Shaping a minibinder for an Rv2525c-like domain

The surface this binder covers is made mostly of loops, where acidic side chains lie beside stretches rich in glycine, serine and proline. It belongs to a bacterial Rv2525c-like glycoside hydrolase-like domain-containing protein.

Target sequence: MTQLPGIIQSAPNQSLGFDADSVITKATAQKFASQGYKFCLRYLSLGAGEAPGDLTYEEALSILQGGLALMPVQHVSSPGWVPSAQLGTTYGDNAANNAISVGFPRKVNVWLDLEGISSEVSAEAVIQYCTSWYNAVAGAGYLPGLYVGANSILNSQQLYDLPFQHYWQSESTVPPVAVRSYQMVQSYVGEPVNGIGIDQDITYIDKEGGVPQWLILT

Starting binder, a helical design of 87 residues: GAFRFFRDSFKRKYEKYFSKDSMRFLLRWLRRQARRAKRMGYEEFREEIQDGFLKFFKFYPKDGGMSDEEAEKLADEALEEFMKSLR

Co-folded model of the target and the binder:
């Protein structure tokens, strides 16, 4: 309904940011910005509609007004979950609809959190999931991105062969994305920062020139 | 914080069954659930995460690590330890 203010900007190389699963107040965002953080990622719900504690228009506006750029990432399912093409459409539609309801303008990156997949799942099922999710999110006018996490099944070449052009590396041991590499890299942070638990992220220009696309006030 | 104490104890107890990366994923998932527990009723939350514990212990152990019966027992124990850590 109501669109967030701002513009879509290509992330400058080596921008410091964080991802968090806690509500960010404007004051907390200002604190992070004063410490040199340029952006954050906040979670969209996995299900239809935003659940309590996941990103809302009001929180997103507060983050932007606090001086941080913003991108959303959808929550992953429970450990041992089983991807499928059908589930990719369902979760992809939810991610797109939730991004719209939060108010994200088109052409921002919306990230798939790929991790924790049952070890018995085939690479083909994961590829079908990712492709269906990609199509749903791209069809809504967003730029799909892929967070590659622990127990995500796909190898370096299979990751590259997916339709994504934006890849985010987990702090866990994961394969490189063949040819392209990663344009955002997560590092573990063991203690709260400004009262919340985070992981740190740094942006890069990947080997095919790809960079994250984020929402920022100007 | 409080999660760090739980994490170190929990990792020490269960790490023999899982790879380093699987253990990290489980612990990150638990940190996320600990944050979300503040927003849900106890029984609803417990039911929501119980399946995740069960699947993790059934499907993620290193080769030759665990029978189905052992996985169910350890998953129940791990769930109770986690729930106790939230009180």
């Amino acid at each position: 309904m109501t669109q967030l203010p701002g513009i879509i900007q290509s992330a400058p190389n080596q921008s410091l940011g964080f991802d968090a699963d806690s509500v960010i107040t404007k004051a907390t965002a200002q604190k992070f910005a004063s410490q040199g953080y340029k952006f954050c990622l906040r979670y969209l719900s996995l299900g239809a509609g935003e659940a309590p504690g996941d990103l809302t228009y009001e929180e997103a506006l507060s983050i932007l007004q606090g001086g941080l750029a913003l991108m959303p990432v959808q929550h992953v399912s429970s450990p041992g979950w089983v991807p499928s093409a059908q589930l990719g459409t369902t979760y992809g539609d939810n991610a797109a609809n939730n991004a719209i309801s939060v108010g994200f303008p088109r052409k921002v990156n919306v990230w798939l959190d790929l991790e924790g997949i049952s070890s018995e799942v085939s690479a083909e099922a994961v590829i079908q999931y990712c492709t269906s999710w990609y199509n749903a999110v791209a069809g809504a006018g967003y730029l799909p991105g892929l967070y590659v996490g622990a127990n995500s099944i796909l190898n370096s070449q299979q990751l590259y062969d997916l339709p994504f052009q934006h890849y985010w590396q987990s702090e866990s041991t994961v394969p490189p994305v063949a040819v392209r590499s990663y344009q955002m890299v997560q590092s573990y942070v063991g203690e709260p920062v400004n009262g919340i638990g985070i992981d740190q992220d740094i942006t890069y220009i990947d080997k095919e020139g790809g960079v994250p696309q984020w929402l920022i006030l100007t | 914080g409080a999660f760090r104490f739980f994490r170190d104890s929990f990792k020490r107890k269960y790490e023999k069954y899982f790879s380093k990366d699987s253990m990290r994923f489980l612990l990150r998932w638990l940190r996320r659930q600990a944050r979300r527990a503040k927003r849900m009723g106890y029984e609803e939350f417990r039911e929501e995460i119980q399946d995740g514990f069960l699947k993790f212990f059934k499907f993620y152990p290193k080769d030759g690590g665990m029978s189905d019966e052992e996985a169910e027992k350890l998953a129940d124990e791990a769930l109770e330890e986690f729930m106790k850590s939230l009180r």

Nothing here is measured in a lab: every structure and outcome is computed. Each variant edits the binder and is compared with the current lead, initially the starting design.

What does S22A+R32H do to the interaction? Result: it is predicted to hold about steady, so the lead stays. In helix 2, Ala22 loses serine's hydrogen bond to target Asn151, while His32 trades a salt bridge with target Glu115 for hydrogen bonds to target Asp21 and His75. Binder Arg35 also pairs with that aspartate, so gains may offset losses.

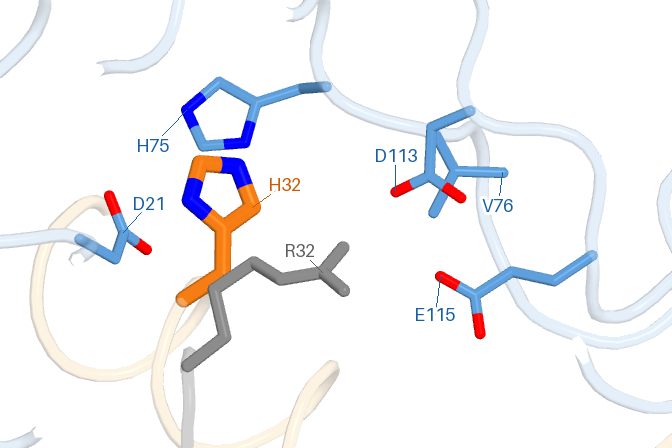
R32H near target Asp21, His75 and Glu115, with the old side chain gray, the new one orange and target residues blue. Each close-up shows one of several predicted models, with close polar atoms joined by dashes; the description keeps to bonds found in a majority of the models.

What follows for target engagement from K55G? Result: stronger predicted engagement, and a new lead. Lys55 in helix 3 rested on target Gly80, which glycine only grazes. Binder Phe59 now packs against target Gly80 and Ser118, and binder Tyr60 against target Ile117. Removing the long side chain may let these rings settle closer.

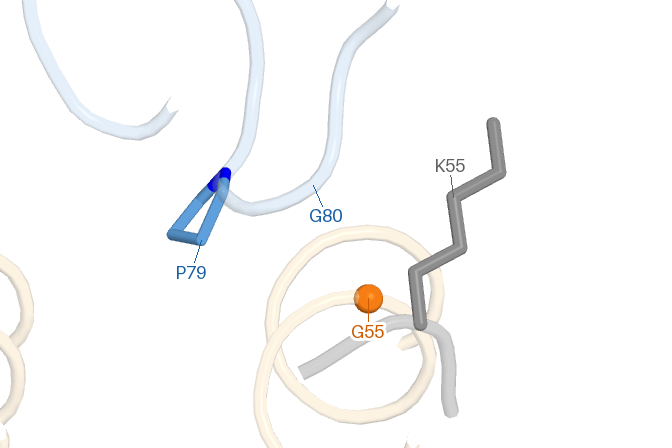
K55G beside target Pro79 and Gly80.

Should we worry about D21K+F25I? Result: yes, predicted binding is far worse, and both edits are dropped. In helix 2, Asp21 hydrogen-bonded to target Thr173, and Phe25 covered target Pro79, Glu115, Gly116 and Ala150. The variant has no reliable placement, so we cannot separate the charge reversal from the lost ring.

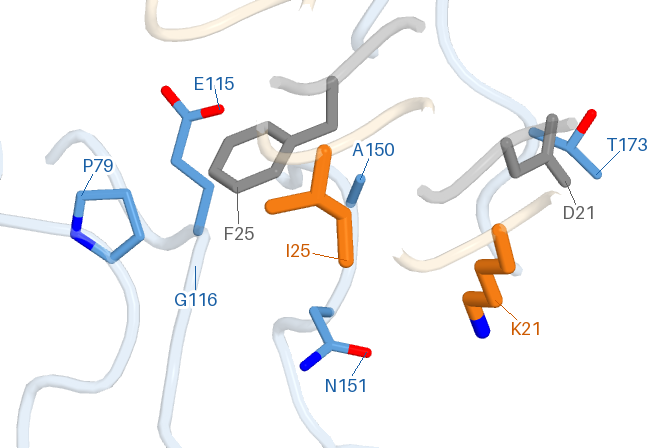
D21K+F25I with target Pro79, Glu115, Gly116 and Thr173.

How does F59E affect the interaction? Result: it is predicted to loosen, so the lead stands. Phe59 in helix 3 lay against target Gly80, Ser118 and Glu120. With glutamate, the binder's position is uncertain. Plausibly it misses the ring's packing, and the new negative charge is unwelcome near target Glu120.

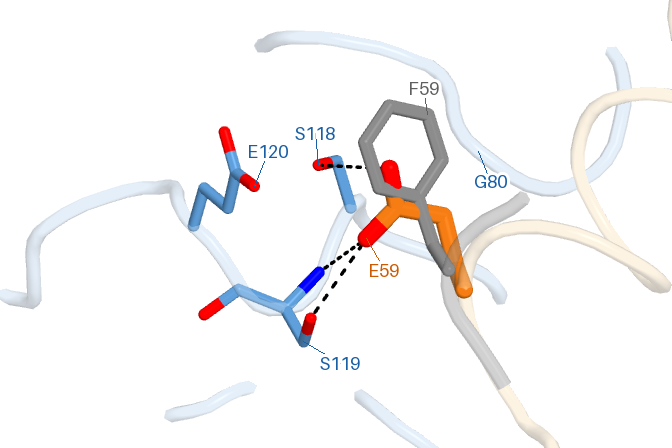
F59E near target Gly80, Ser118 and Glu120.

What should we expect from R35K+D63N? Result: stronger predicted engagement, and both edits carry forward. Arg35 in helix 2 leaned on target Gly197, whereas lysine hydrogen-bonds to target Ser22 and the backbone of target Asp21. Binder Arg28 gains a salt bridge to target Asp199. Loop position 63 makes no lasting contact either way, though removing its charge could suit this acidic surface. Neither edit can claim the gain alone.

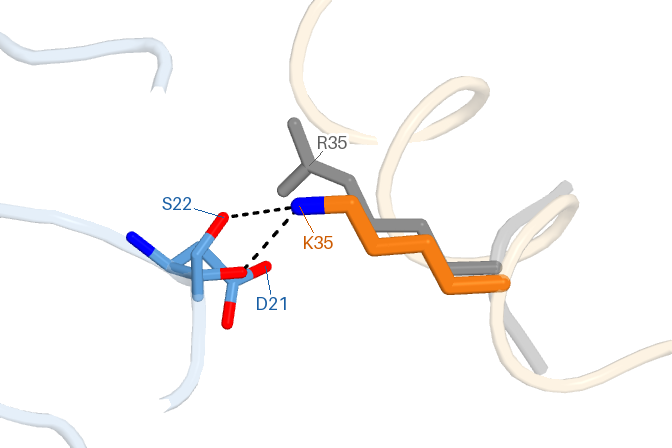
R35K with target Asp21 and Ser22, the old binder laid onto the new pose.

Is R4P+F25N+F59E cause for concern? Result: yes, modelled binding falls sharply, and the variant is discarded. Pro4 in helix 1 only brushes target Glu191, where arginine had no stable contact. Asn25 gives up packing on target Val76, Pro79, Glu115 and Gly116, reaching target Ala150 and Ser172 instead. Glu59 hydrogen-bonds to target Ser118 and Ser119. The new polar contacts apparently cannot make up for two lost rings, though proline may also disturb its helix.

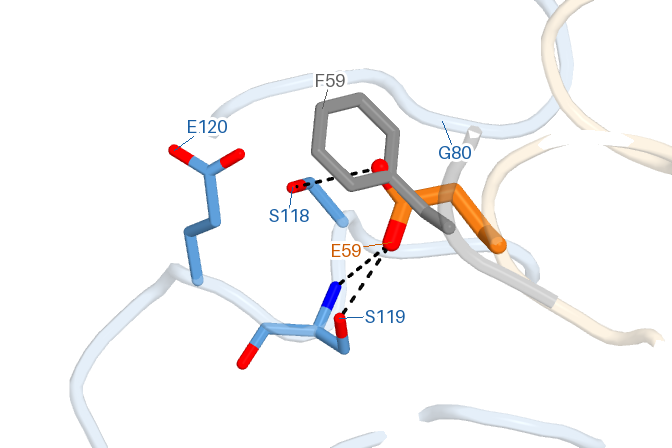
F59E with target Ser118, Ser119 and Glu120.

What does R28K do to the interaction? Result: it is predicted to tighten, giving a new lead. Arg28 in helix 2 formed a salt bridge with target Asp199, while lysine bridges both Asp199 and Glu171. The charge is unchanged, so the smaller tip may simply fit better between the two acids.

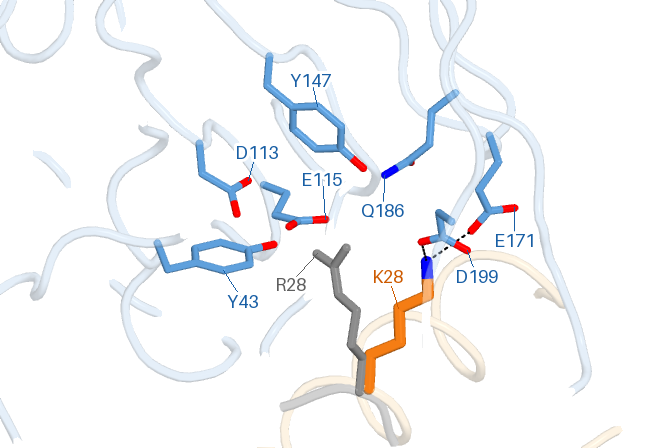
R28K with target Glu171 and Asp199.

How does engagement respond to R32H+Y60K? Result: it is predicted to be far weaker, so we keep the lead. His32 stays against target His75 but exchanges hydrogen bonds to target His75 and Val76 for one to target Asp21. In the loop after helix 3, Tyr60 hydrogen-bonded to the backbone of target Gly80, Gly116 and Ile117; lysine keeps only the last. Since R32H was tolerated in an earlier pairing, losing tyrosine is the likelier cause.

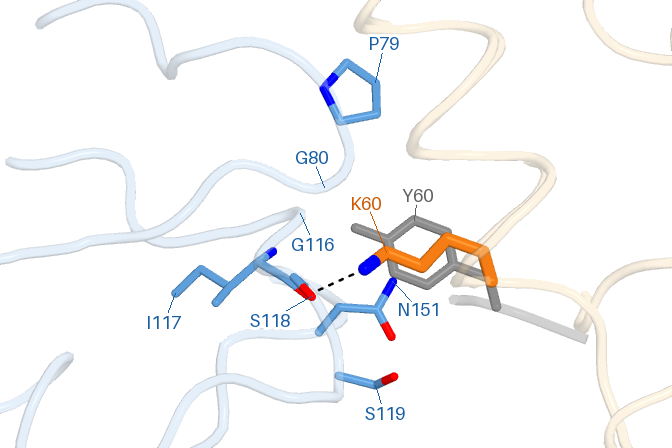
Y60K with target Gly80, Gly116, Ile117 and Asn151.

Could F25V+K28Y harm binding? Result: yes, the prediction is much worse, and neither edit stays. No trustworthy pose emerges. Valine offers less surface than Phe25 spread over target Val76, Pro79, Glu115 and Gly116, and tyrosine cannot form Lys28's salt bridges. Either loss could matter.

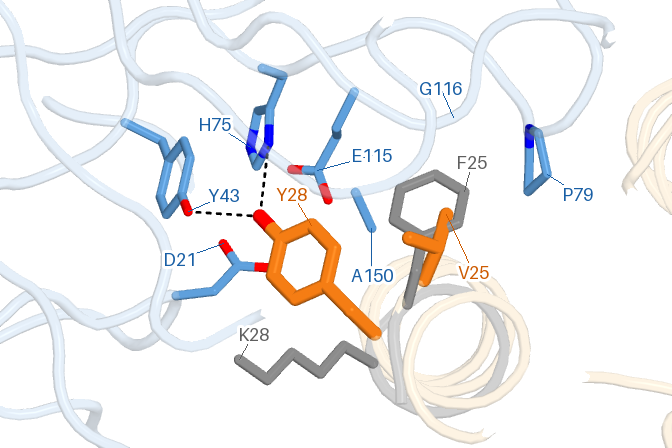
F25V+K28Y with target His75, Pro79, Glu115 and Gly116.

What happens to the interaction with F59L+Y60W? Result: it loosens in the prediction, and the lead is retained. Leu59 keeps contact with target Ser118 and Ser119 but loses Glu120. Trp60 packs on target Pro79, Gly116 and Asn151 yet makes none of tyrosine's hydrogen bonds to the target backbone, suggesting that bulk alone is insufficient.

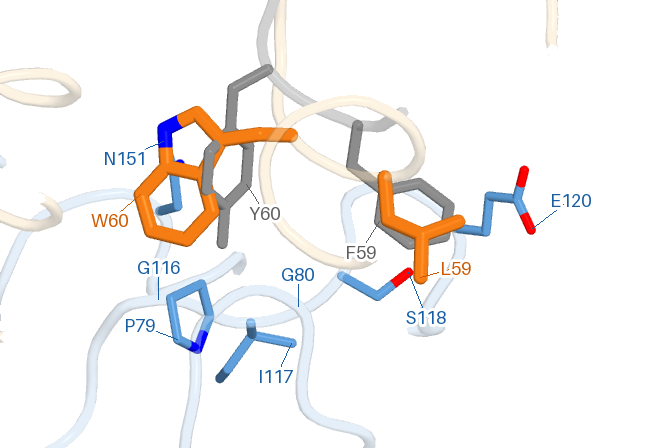
F59L+Y60W with target Pro79, Gly116, Ser118 and Asn151.

What does S19D mean for engagement? Result: a predicted gain, and the edit joins the lead. Neither residue at this loop position touches the target consistently, although binder Phe59 regains packing on target Gly80. Aspartate might stabilize the start of helix 2, but the contacts do not establish why it helps.

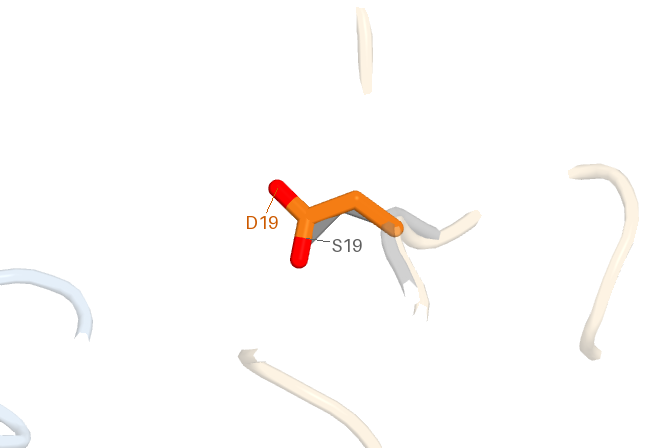
S19D, with no target residue close enough to draw.

Should F18S+R32Y+Q33M worry us? Result: no, binding is predicted to improve, and all three carry forward. Tyr32 packs on target Asp21 and His75 as arginine did, without the hydrogen bond to His75. Position 18 in the loop and position 33 in helix 2 make no sustained contact before or after. Binder Arg4 gains a salt bridge to target Glu191, but no single edit can be credited.

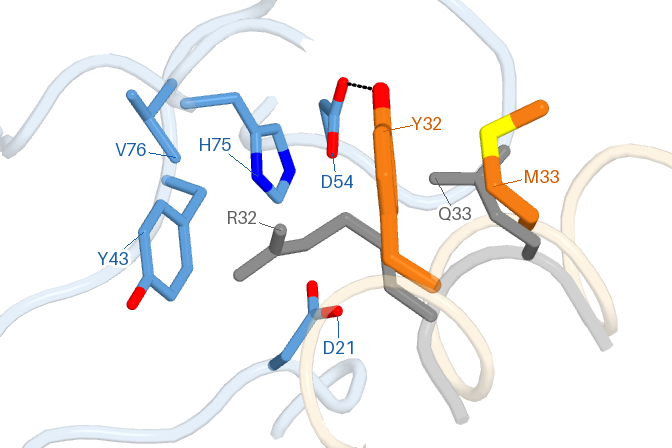
R32Y+Q33M with target Asp21 and His75.

How does L26Y change the interaction? Result: it is predicted to loosen greatly, so leucine stays. Leu26 in helix 2 skimmed target Pro79, and tyrosine packs against it. However, binder Tyr60 loses its hydrogen bond to target Gly80, and binder Arg4 its salt bridge. The larger ring may push the binder out of alignment.

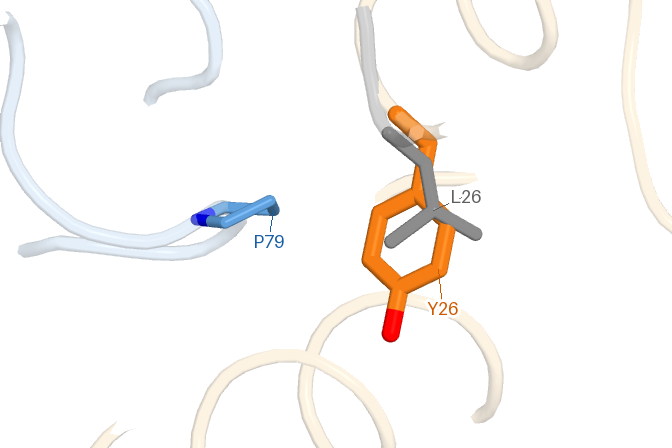
L26Y beside target Pro79.

What engagement should we expect with D21E+G55W? Result: far weaker in the prediction, and both are rejected. Binder Asp21 sat against target Ser172 and hydrogen-bonded to the Thr173 backbone, despite the like charge of target Glu171 nearby. Glutamate lengthens that side chain, while tryptophan adds bulk by target Pro79 and Gly80. Crowding is plausible, but no dependable pose shows it.

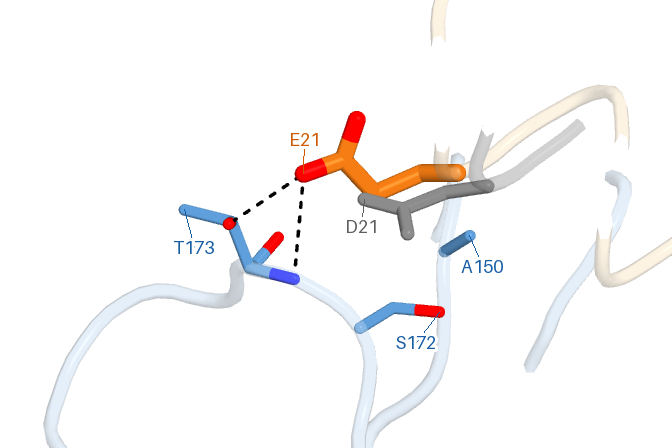
D21E with target Ala150, Ser172 and Thr173.

Does Y17I put binding at risk? Result: no, predicted binding is about the same, and the lead is unchanged. Neither side chain at this helix 1 position holds a target contact. Binder Arg4 loses its bridge to target Glu191, which suggests that this pairing is dispensable.

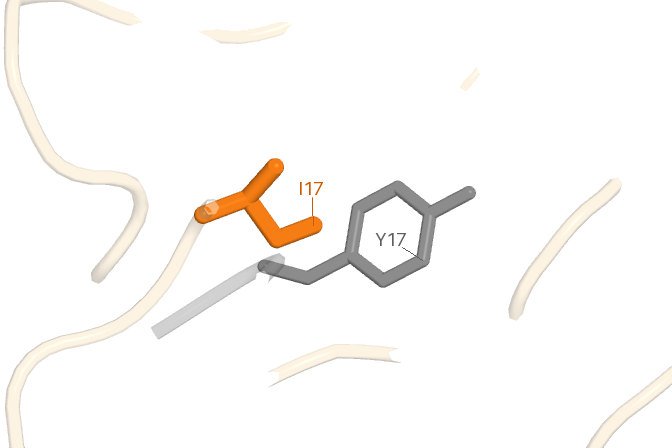
Y17I, with no target residue near enough to show.

What does Y32Q+R39K+F59M do to the interaction? Result: it is predicted to loosen, so none is kept. Gln32 retains target His75 but loses target Asp21, and Met59 loses target Glu120. Lys39 in helix 2 packs on target Pro52 as arginine did. Binder Lys28 also loses its bridge to target Asp199. Replacing two rings with flexible chains may explain the decline.

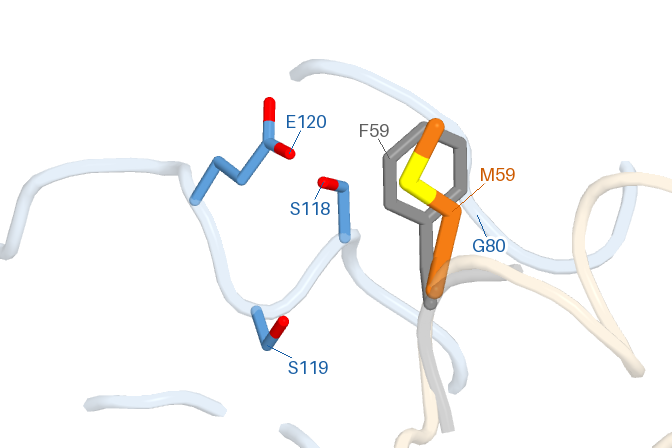
F59M with target Gly80, Ser118 and Glu120.

What follows for engagement from R39V? Result: little predicted change, and the lead stays. Valine hardly reaches target Pro52, where arginine packed, while binder Lys35 swaps its hydrogen bond to target Ser22 for a salt bridge with target Asp21. The Pro52 contact at position 39 seems to contribute little.

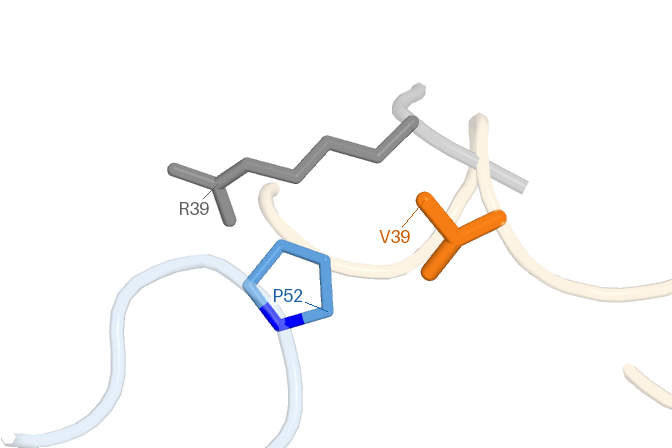
R39V beside target Pro52, the old binder laid onto the new pose.

The best design carries F18S+S19D+R28K+R32Y+Q33M+R35K+K55G+D63N. Its interface is modelled with confidence, and its predicted binding is far better than at the start.

Final binder: GAFRFFRDSFKRKYEKYSDKDSMRFLLKWLRYMAKRAKRMGYEEFREEIQDGFLGFFKFYPKNGGMSDEEAEKLADEALEEFMKSLR

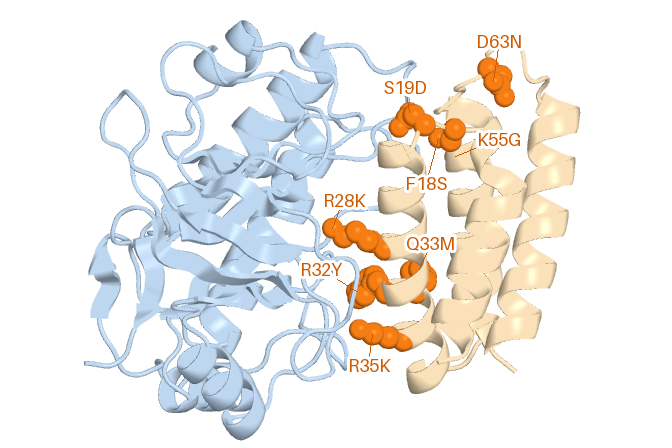
The final complex, with the target pale blue, the binder pale orange and side chains that differ from the start as orange spheres.

So what does this target want? The predictions favor aromatic side chains against its loops: binder Phe25 over target Val76, Pro79, Glu115 and Gly116, binder Phe59 on target Gly80, Ser118 and Glu120, and binder Tyr60 hydrogen-bonded to the target backbone. Every variant replacing one of these fares worse, although only position 59 is tested alone.

They also favor lysine at binder position 28, facing target Asp199 and Glu171, and glycine at 55. With less certainty, they support keeping binder Asp21 by target Thr173, Tyr32 against target His75, and Lys35 by target Asp21 and Ser22. Positions 17 and 39 look tolerant. The changes to avoid are tyrosine at 26, glutamate at 59, and probably bulk at 55 or loss of the positive charge at 28.